Q: The target is a ferredoxin from Actinomycetes.

Target sequence: MSDETVVRLDQVRCRSYGICVSILPDVFDLPPDAKSAVLLRHEVDPDDVEDLEEAVRACPAQAIFQGSGPT

Starting binder: SFVAEAERIAAEGIEDIRKVSPDADEVVEAVKEVVELVKKNPNDAEAAMRKGFRKLNKLILKNKELRPPIIDFMNRMVAAFDAHNQ

Here is the predicted structure of the unmutated complex.
Amino acid sequence: MSDETVVRLDQVRCRSYGICVSILPDVFDLPPDAKSAVLLRHEVDPDDVEDLEEAVRACPAQAIFQGSGPT
Amino acid sequence: SFVAEAERIAAEGIEDIRKVSPDADEVVEAVKEVVELVKKNPNDAEAAMRKGFRKLNKLILKNKELRPPIIDFMNRMVAAFDAHNQ
Repeated sequence: MSDETVVRLDQVRCRSYGICVSILPDVFDLPPDAKSAVLLRHEVDPDDVEDLEEAVRACPAQAIFQGSGPT
Repeated sequence: SFVAEAERIAAEGIEDIRKVSPDADEVVEAVKEVVELVKKNPNDAEAAMRKGFRKLNKLILKNKELRPPIIDFMNRMVAAFDAHNQ
């Protein structure tokens, strides 16, 4: 149980453009009128790691961070 | 001006989108709608972009092959907005 890909969203940095939702709608959500996206889950399936990397690169506010699983 | 730059970015984005899918009319119209919303809301262009981007984000989910040119368009719009607003 050593390598889980985890995601963190800095809701203060987020500018609510929703690009992350277009890439990983099962991980990110942007409710109507929300000031920030929210995480629906904190871990990403191995098959979705490339898309997570794209979401990290594509976020205009650089609000998304990828890491390794629990310490 | 930001509007003039937004029009150039949209024209380039539409060209890129049509290279991937020549019949992507719905996506092309959504790109144009982003610019129209910006023009209609001169005192809050960022909110206008957020509103227009919601439709584009849904269209990406329906048309995953178009994800790269649509995301590029949206990122270029945000960068141009930031350059004009310091």

All structures and binding outcomes here are computed, with no affinity measurements behind them.

What happens when the binder's helix 3 takes the swaps Asn57 to Val, Ile60 to Tyr and Leu61 to Asn?

A: The candidate ranks far worse than the starting design, which remains the running best. Originally all three residues rest against the target's Ser22, with Leu61 also reaching Pro25 and Asn57 hydrogen bonding to the backbone of Tyr17 and Gly18. No reliable pose emerges afterwards. Valine's side chain cannot hydrogen bond, which may contribute, but the swaps cannot be judged separately.

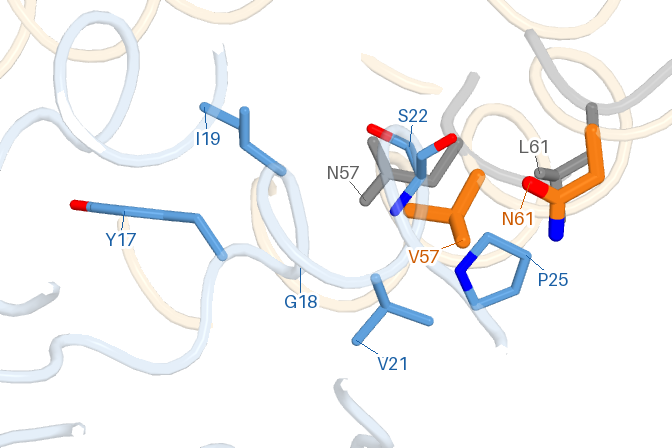
Asn57 to Val and Leu61 to Asn near target Tyr17, Gly18, Ser22 and Pro25, with old side chains gray, new ones orange and target residues blue. These views use one predicted model apiece and draw its polar contacts as dashes; a bond that most other predictions lack is treated as absent in the text.

Q: What about Ile60 to Val, with Arg67 to Ile in helix 4?

A: Predicted affinity is much lower. Val60 still meets the target's Ser22, and Ile67 lies against Ser22 and Ile23, but the salt bridges from Arg67 to the target's Asp51 and Glu54 disappear. The binder's Asn57 also rearranges its hydrogen bonding. Leaving that acidic patch without a positive partner is a plausible cost.

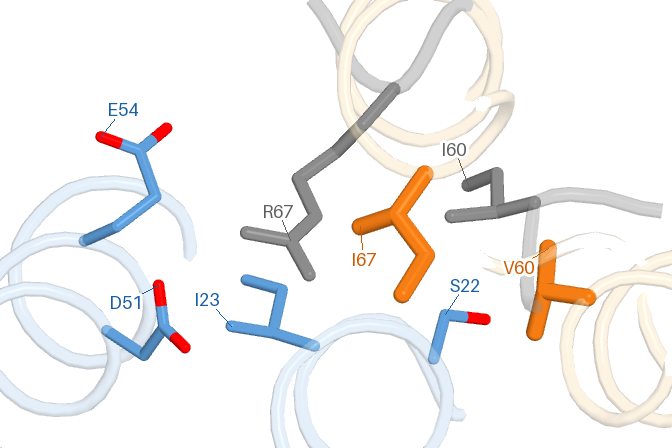
Arg67 to Ile and Ile60 to Val beside target Ser22, Ile23, Asp51 and Glu54.

Q: And Arg50 to Gln in helix 3, with Met74 to Gln and Phe81 to His in helix 4?

A: This candidate ranks better and becomes the running best, so all three swaps carry forward. Like the arginine, Gln50 hydrogen bonds to the backbone of the target's Arg15 and contacts Ser16 and Tyr17. Gln74 keeps methionine's contact with target Ile19, and His81 only grazes Arg15, as phenylalanine does. Removing a positive charge near Arg15 might help, but the unchanged contacts single out no swap.

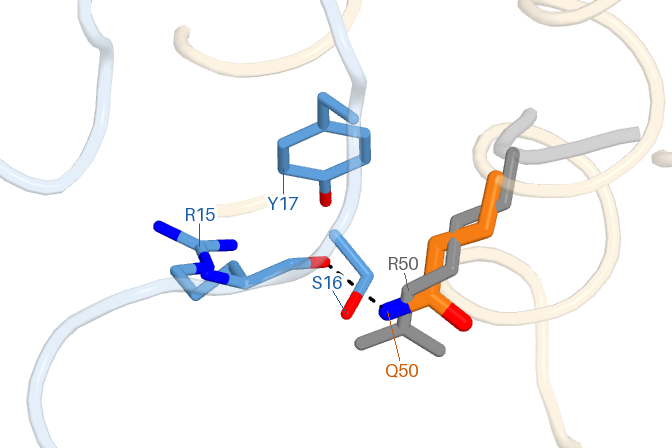
Arg50 to Gln beside target Arg15, Ser16 and Tyr17.

Q: How does the binder fare with Glu46 to Asn and Phe53 to Asn in helix 3, plus Arg67 to Lys?

A: It ranks far worse, and its placement on the target becomes uncertain. In the running best, Glu46 forms a salt bridge with the target's Arg15, and both Glu46 and Phe53 lie against Tyr17. Asparagine supplies neither the charge nor the ring. Lysine keeps the charge that Arg67 offers to target Asp51 and Glu54, but cannot be judged in this company.

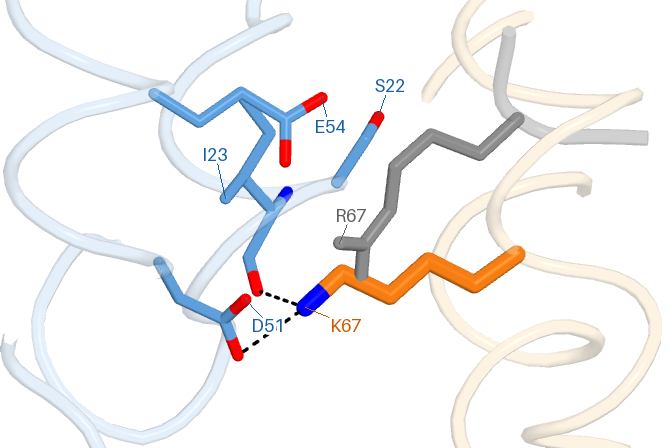
Arg67 to Lys near target Ile23, Asp51 and Glu54.

Q: Suppose the swaps are Ile60 to Lys and, in helix 4, Val78 to Ala.

A: The modelled interaction gets much weaker. Lys60 adds a hydrogen bond to the target's Ser22, and Ala78 still touches Tyr17 and Pro60. However, the binder's Glu46 loses its salt bridge to Arg15 and hydrogen bond to Tyr17, and its Arg54 lets go of the target's Leu30 backbone. Smaller alanine may support this region less well.

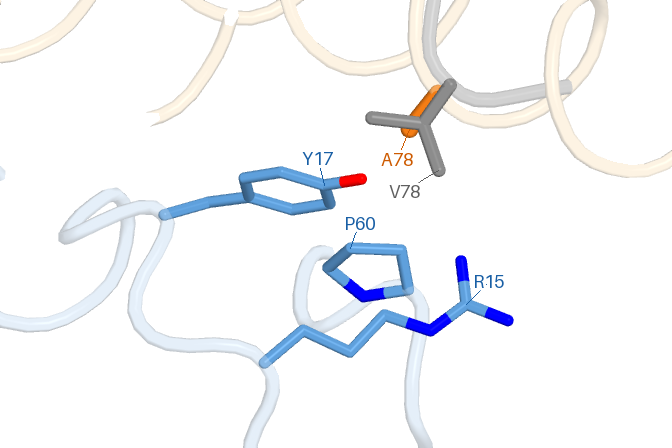
Val78 to Ala near target Arg15, Tyr17 and Pro60.

Q: What do Met49 to Pro and Phe53 to Tyr do in helix 3?

A: They are predicted to impair binding severely. Both original side chains sit against the target's Tyr17, and the candidate has no dependable pose. Proline tends to disrupt a helix, while tyrosine adds a hydroxyl that needs room and a partner. Either could be responsible.

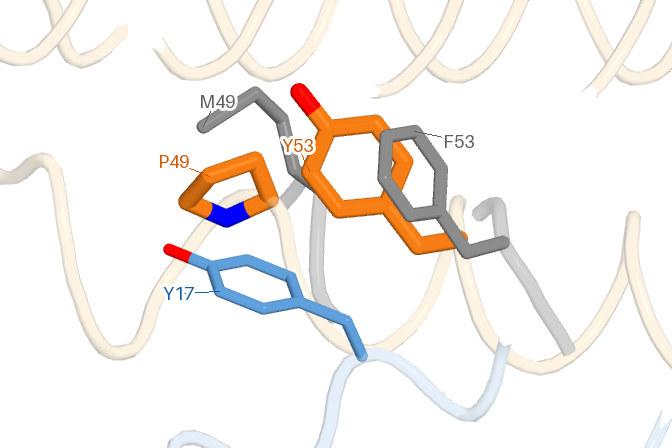
Phe53 to Tyr and Met49 to Pro beside target Tyr17.

Q: How about Arg67 to Asn with Val78 to Ile?

A: Predicted affinity falls far below that of the running best. Asn67 hydrogen bonds to the backbone of the target's Ser22, giving up the Ile23 contact and the salt bridges to Asp51 and Glu54. Ile78 retains valine's contacts with target Tyr17 and Pro60. The lost charge pairing is the more visible explanation, though extra bulk at binder position 78 could also matter.

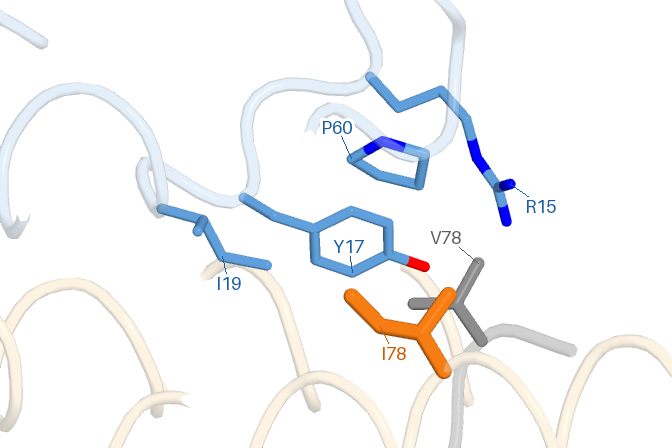
Val78 to Ile among target Arg15, Tyr17, Ile19 and Pro60.

Q: What follows from Gln50 to Leu and Leu61 to Ala?

A: The candidate ranks much worse. Leu50 stays against the target's Ser16 and Tyr17 but cannot make glutamine's hydrogen bond to the Arg15 backbone. Ala61 appears too short to hold target Ser22 and Pro25. The binder also loses the links from its Arg54 to the Leu30 backbone and from its Arg67 to Glu54, suggesting a wider loosening.

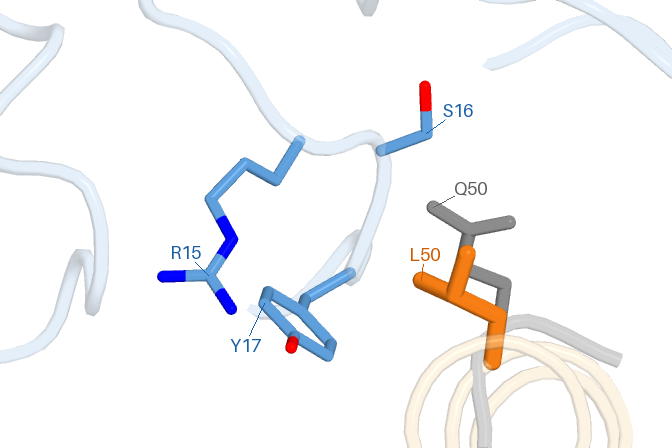
Gln50 to Leu beside target Arg15, Ser16 and Tyr17.

Q: And Asn75 to Asp with Val78 to Phe, both in helix 4?

A: The pair is predicted to weaken binding greatly. Asn75 only brushes the target around Ala58 and Pro60 in this comparison, as does Asp75. Phe78 keeps the contacts with target Tyr17 and Pro60 and extends to Arg15, while the binder's Asp82 loses its salt bridge to that arginine. The ring may crowd out the charge pair.

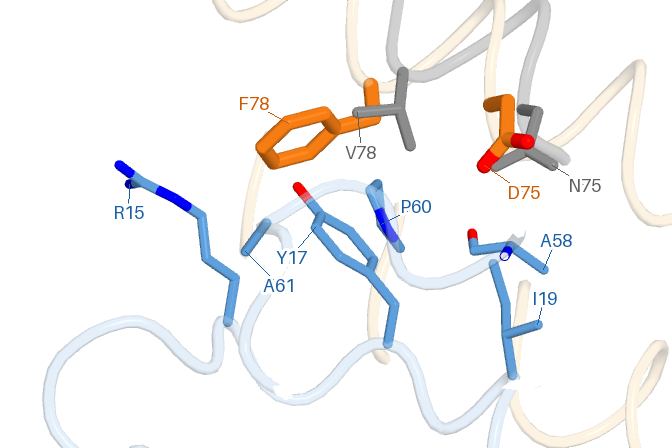
Val78 to Phe and Asn75 to Asp near target Arg15, Tyr17, Ala58 and Pro60.

Q: What if Gln50 to Leu comes with Phe53 to Gln and, in helix 4, Ile71 to Tyr?

A: That ranks far worse, with no trustworthy pose to inspect. The swaps remove the side chain that hydrogen bonds to the target's Arg15 backbone and the ring that meets Tyr17. They also put a bulky residue where Ile71 fits against target Ile19 and Ile23. Their separate costs are unknown.

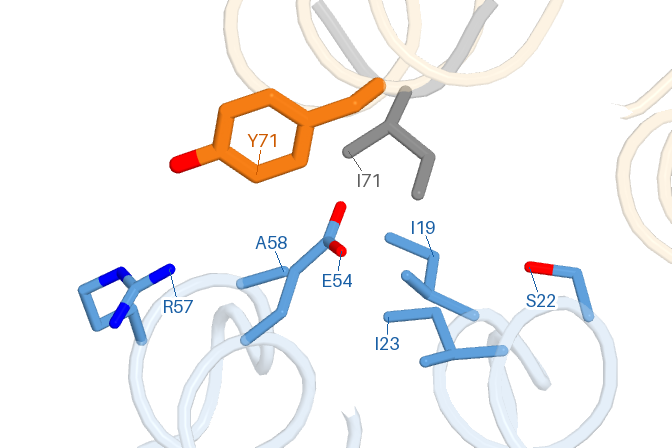
Ile71 to Tyr, laid onto the earlier design's pose, near target Ile19, Ile23 and Glu54.

Q: How do Met49 to Leu and Gln74 to Leu compare with the running best?

A: The modelled interaction is much weaker. Leu49 scarcely reaches the target's Tyr17, and the binder's Glu46 stops hydrogen bonding to it. Methionine's longer, flexible chain may suit that ring better. Leu74 keeps the contact with target Ile19, so contacts reveal little about its part.

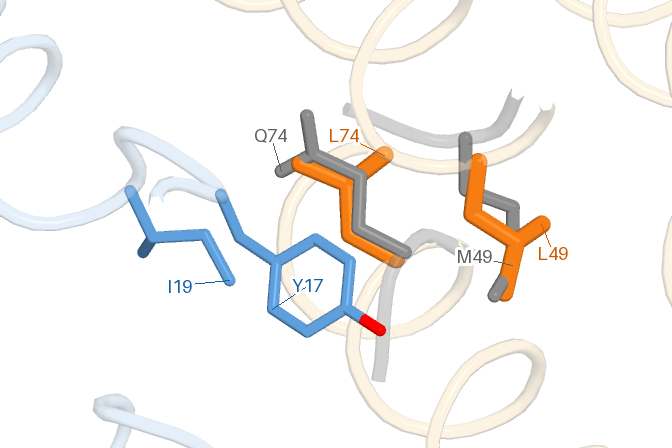
Gln74 to Leu and Met49 to Leu beside target Tyr17 and Ile19.

Q: What comes of Ile71 to Asn with Val78 to Ala?

A: Predicted affinity is lower. Asn71 trades nonpolar contact with the target's Ile19 and Ile23 for a hydrogen bond to Ser22, probably a poor exchange. Ala78 still meets target Tyr17 and Pro60, while the binder's Glu46 again loses its hydrogen bond to Tyr17. The drop is milder than when Ala78 accompanies Lys60, so the partner swap seems to matter.

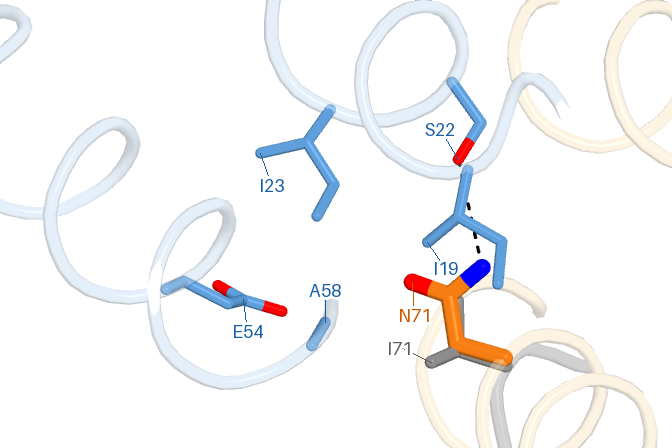
Ile71 to Asn near target Ile19, Ser22 and Ile23.

Q: And Lys55 to Arg in helix 3, with Lys64 to Pro in helix 4?

A: These are predicted to improve binding, and both carry forward into the new running best. Neither position has a lasting contact with the target before or after, so contacts do not explain the gain. Proline near the start of a helix can steady its shape, but that is conjecture here.

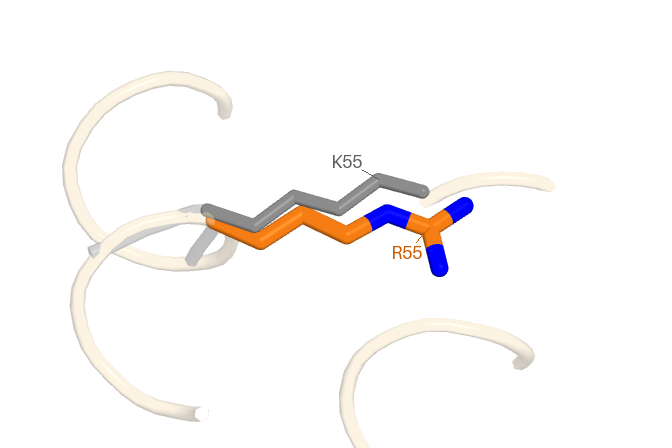
Lys55 to Arg, with no target residue close enough to be drawn.

Q: What about Glu46 to Trp with Asp82 to Gln in helix 4?

A: The candidate ranks much worse. Both acidic residues form salt bridges with the target's Arg15, and both bridges go. Trp46 lies against Arg15 and Tyr17 and hydrogen bonds to the Arg15 backbone, while Gln82 only skims target Pro60. The binder's Met49 and Gln50 lose contact with Tyr17, and Gln50 loses its backbone bond, so the large ring may displace its neighbours.

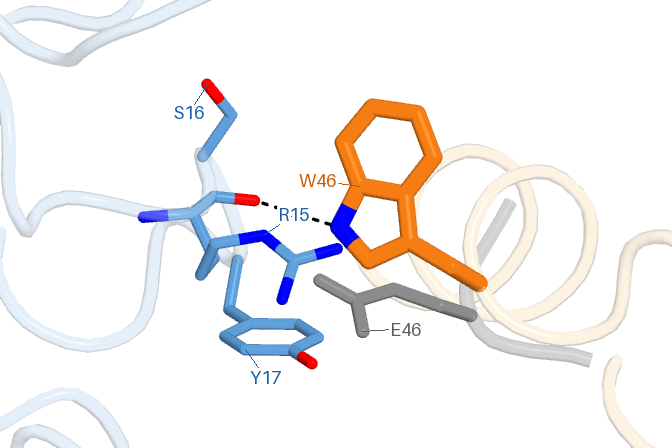
Glu46 to Trp beside target Arg15, Ser16 and Tyr17.

Q: How does the combination of Gln50 to Asn, Arg67 to Ile and Asn75 to Ile do?

A: It is predicted to impair binding sharply, and no convincing pose is found. Asn50 may be too short to reach the target's Arg15 backbone. Isoleucine can reproduce neither the salt bridges from Arg67 to target Asp51 and Glu54 nor the hydrogen bond that Asn75 makes to the Ala58 backbone in the running best.

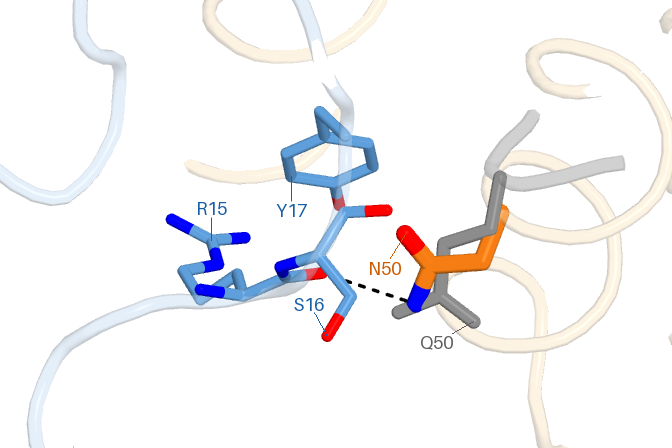
Gln50 to Asn near target Arg15, Ser16 and Tyr17.

Q: What happens with Leu61 to Arg and Gln74 to Ile?

A: Predicted affinity is far lower. Where leucine rests against the target's Ser22 and Pro25, Arg61 only grazes Pro25, suggesting that the spot prefers a nonpolar side chain of leucine's size. Ile74 still meets target Ile19, but the neighbouring binder residue Asn75 loses its bond to the Ala58 backbone.

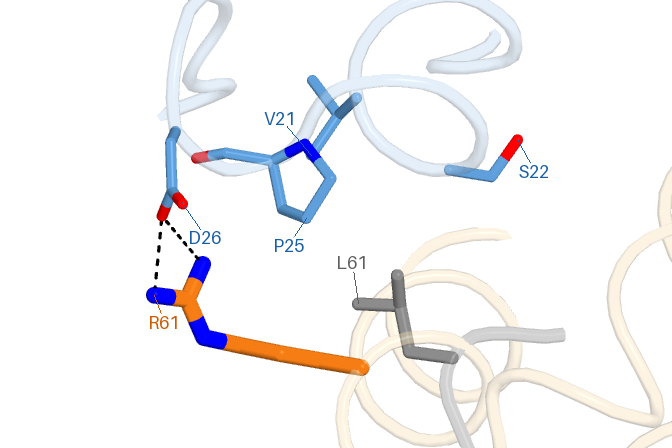
Leu61 to Arg near target Ser22, Pro25 and Asp26.

Q: And Phe53 to Ile, Leu61 to Asn and Arg67 to Leu?

A: The modelled interaction weakens greatly. Ile53 keeps contact with the target's Tyr17, but Asn61 makes only slight contact with Ser22 and Pro25. Leu67 retains target Ile23 while losing the salt bridges to Asp51 and Glu54. The binder's Arg54 shifts its backbone bonds from target Leu30 and Pro31 to Ser16 and Ala34, which apparently does not compensate.

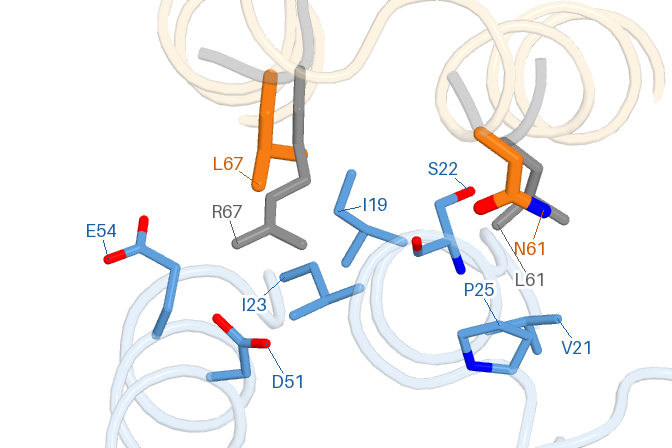
Arg67 to Leu and Leu61 to Asn near target Ser22, Ile23, Pro25, Asp51 and Glu54.

Q: What about Glu46 to Gln with Arg54 to Asn in helix 3?

A: This candidate ranks worse. Gln46 stays against the target's Tyr17 but, being neutral, loses the salt bridge to Arg15. Asn54 has no stable target contact, whereas the longer arginine hydrogen bonds to the backbone of target Leu30 and Pro31. Both losses plausibly contribute.

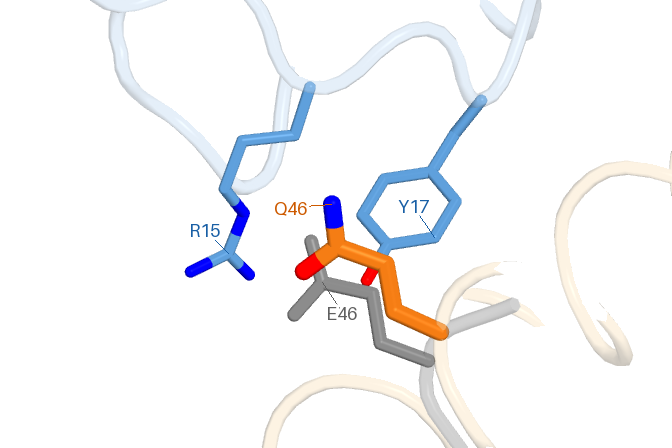
Glu46 to Gln beside target Arg15 and Tyr17.

Q: Which design is best overall?

A: The one carrying Arg50 to Gln, Lys55 to Arg, Lys64 to Pro, Met74 to Gln and Phe81 to His. It ranks far better than the start, and its interface is predicted with confidence.

Final binder: SFVAEAERIAAEGIEDIRKVSPDADEVVEAVKEVVELVKKNPNDAEAAMQKGFRRLNKLILKNPELRPPIIDFQNRMVAAHDAHNQ

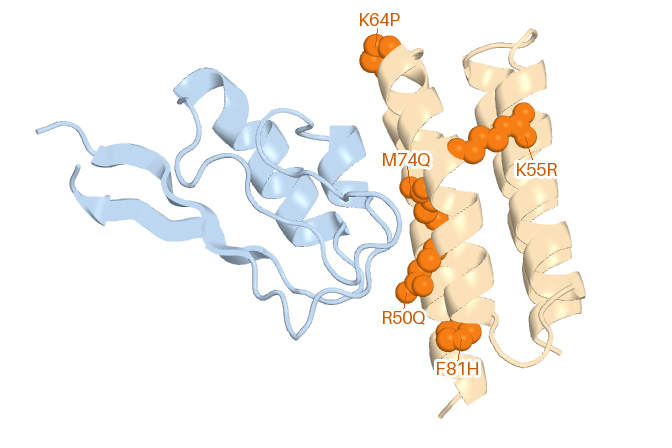
The whole final complex, with the target pale blue, the binder pale orange and side chains that differ from the start as orange spheres.

Q: What does this target want from a binder?

A: The predictions favor complementary charges around a nonpolar centre, although the grouped swaps leave each position's role an inference. The binder's Glu46 and Asp82 pair with the target's Arg15, and its Arg67 pairs with Asp51 and Glu54.

Between those charges, binder Met49, Phe53 and Val78 surround the target's Tyr17. Binder Ile71 covers Ile19 and Ile23, Ile60 and Leu61 cover Ser22, and Leu61 also reaches Pro25. At binder position 74, glutamine meets target Ile19, and neither candidate with a branched nonpolar replacement ranks as well.

The predictions also favor polar side chains that reach the target's backbone: binder Gln50 to Arg15, Arg54 to Leu30 and Pro31, Asn57 to Tyr17 and Gly18, and Asn75 to Ala58.

They argue against neutralizing the salt bridges, trading nonpolar contact for a hydrogen bond to target Ser22, putting proline at binder position 49, or adding bulky rings at binder positions 46 and 78.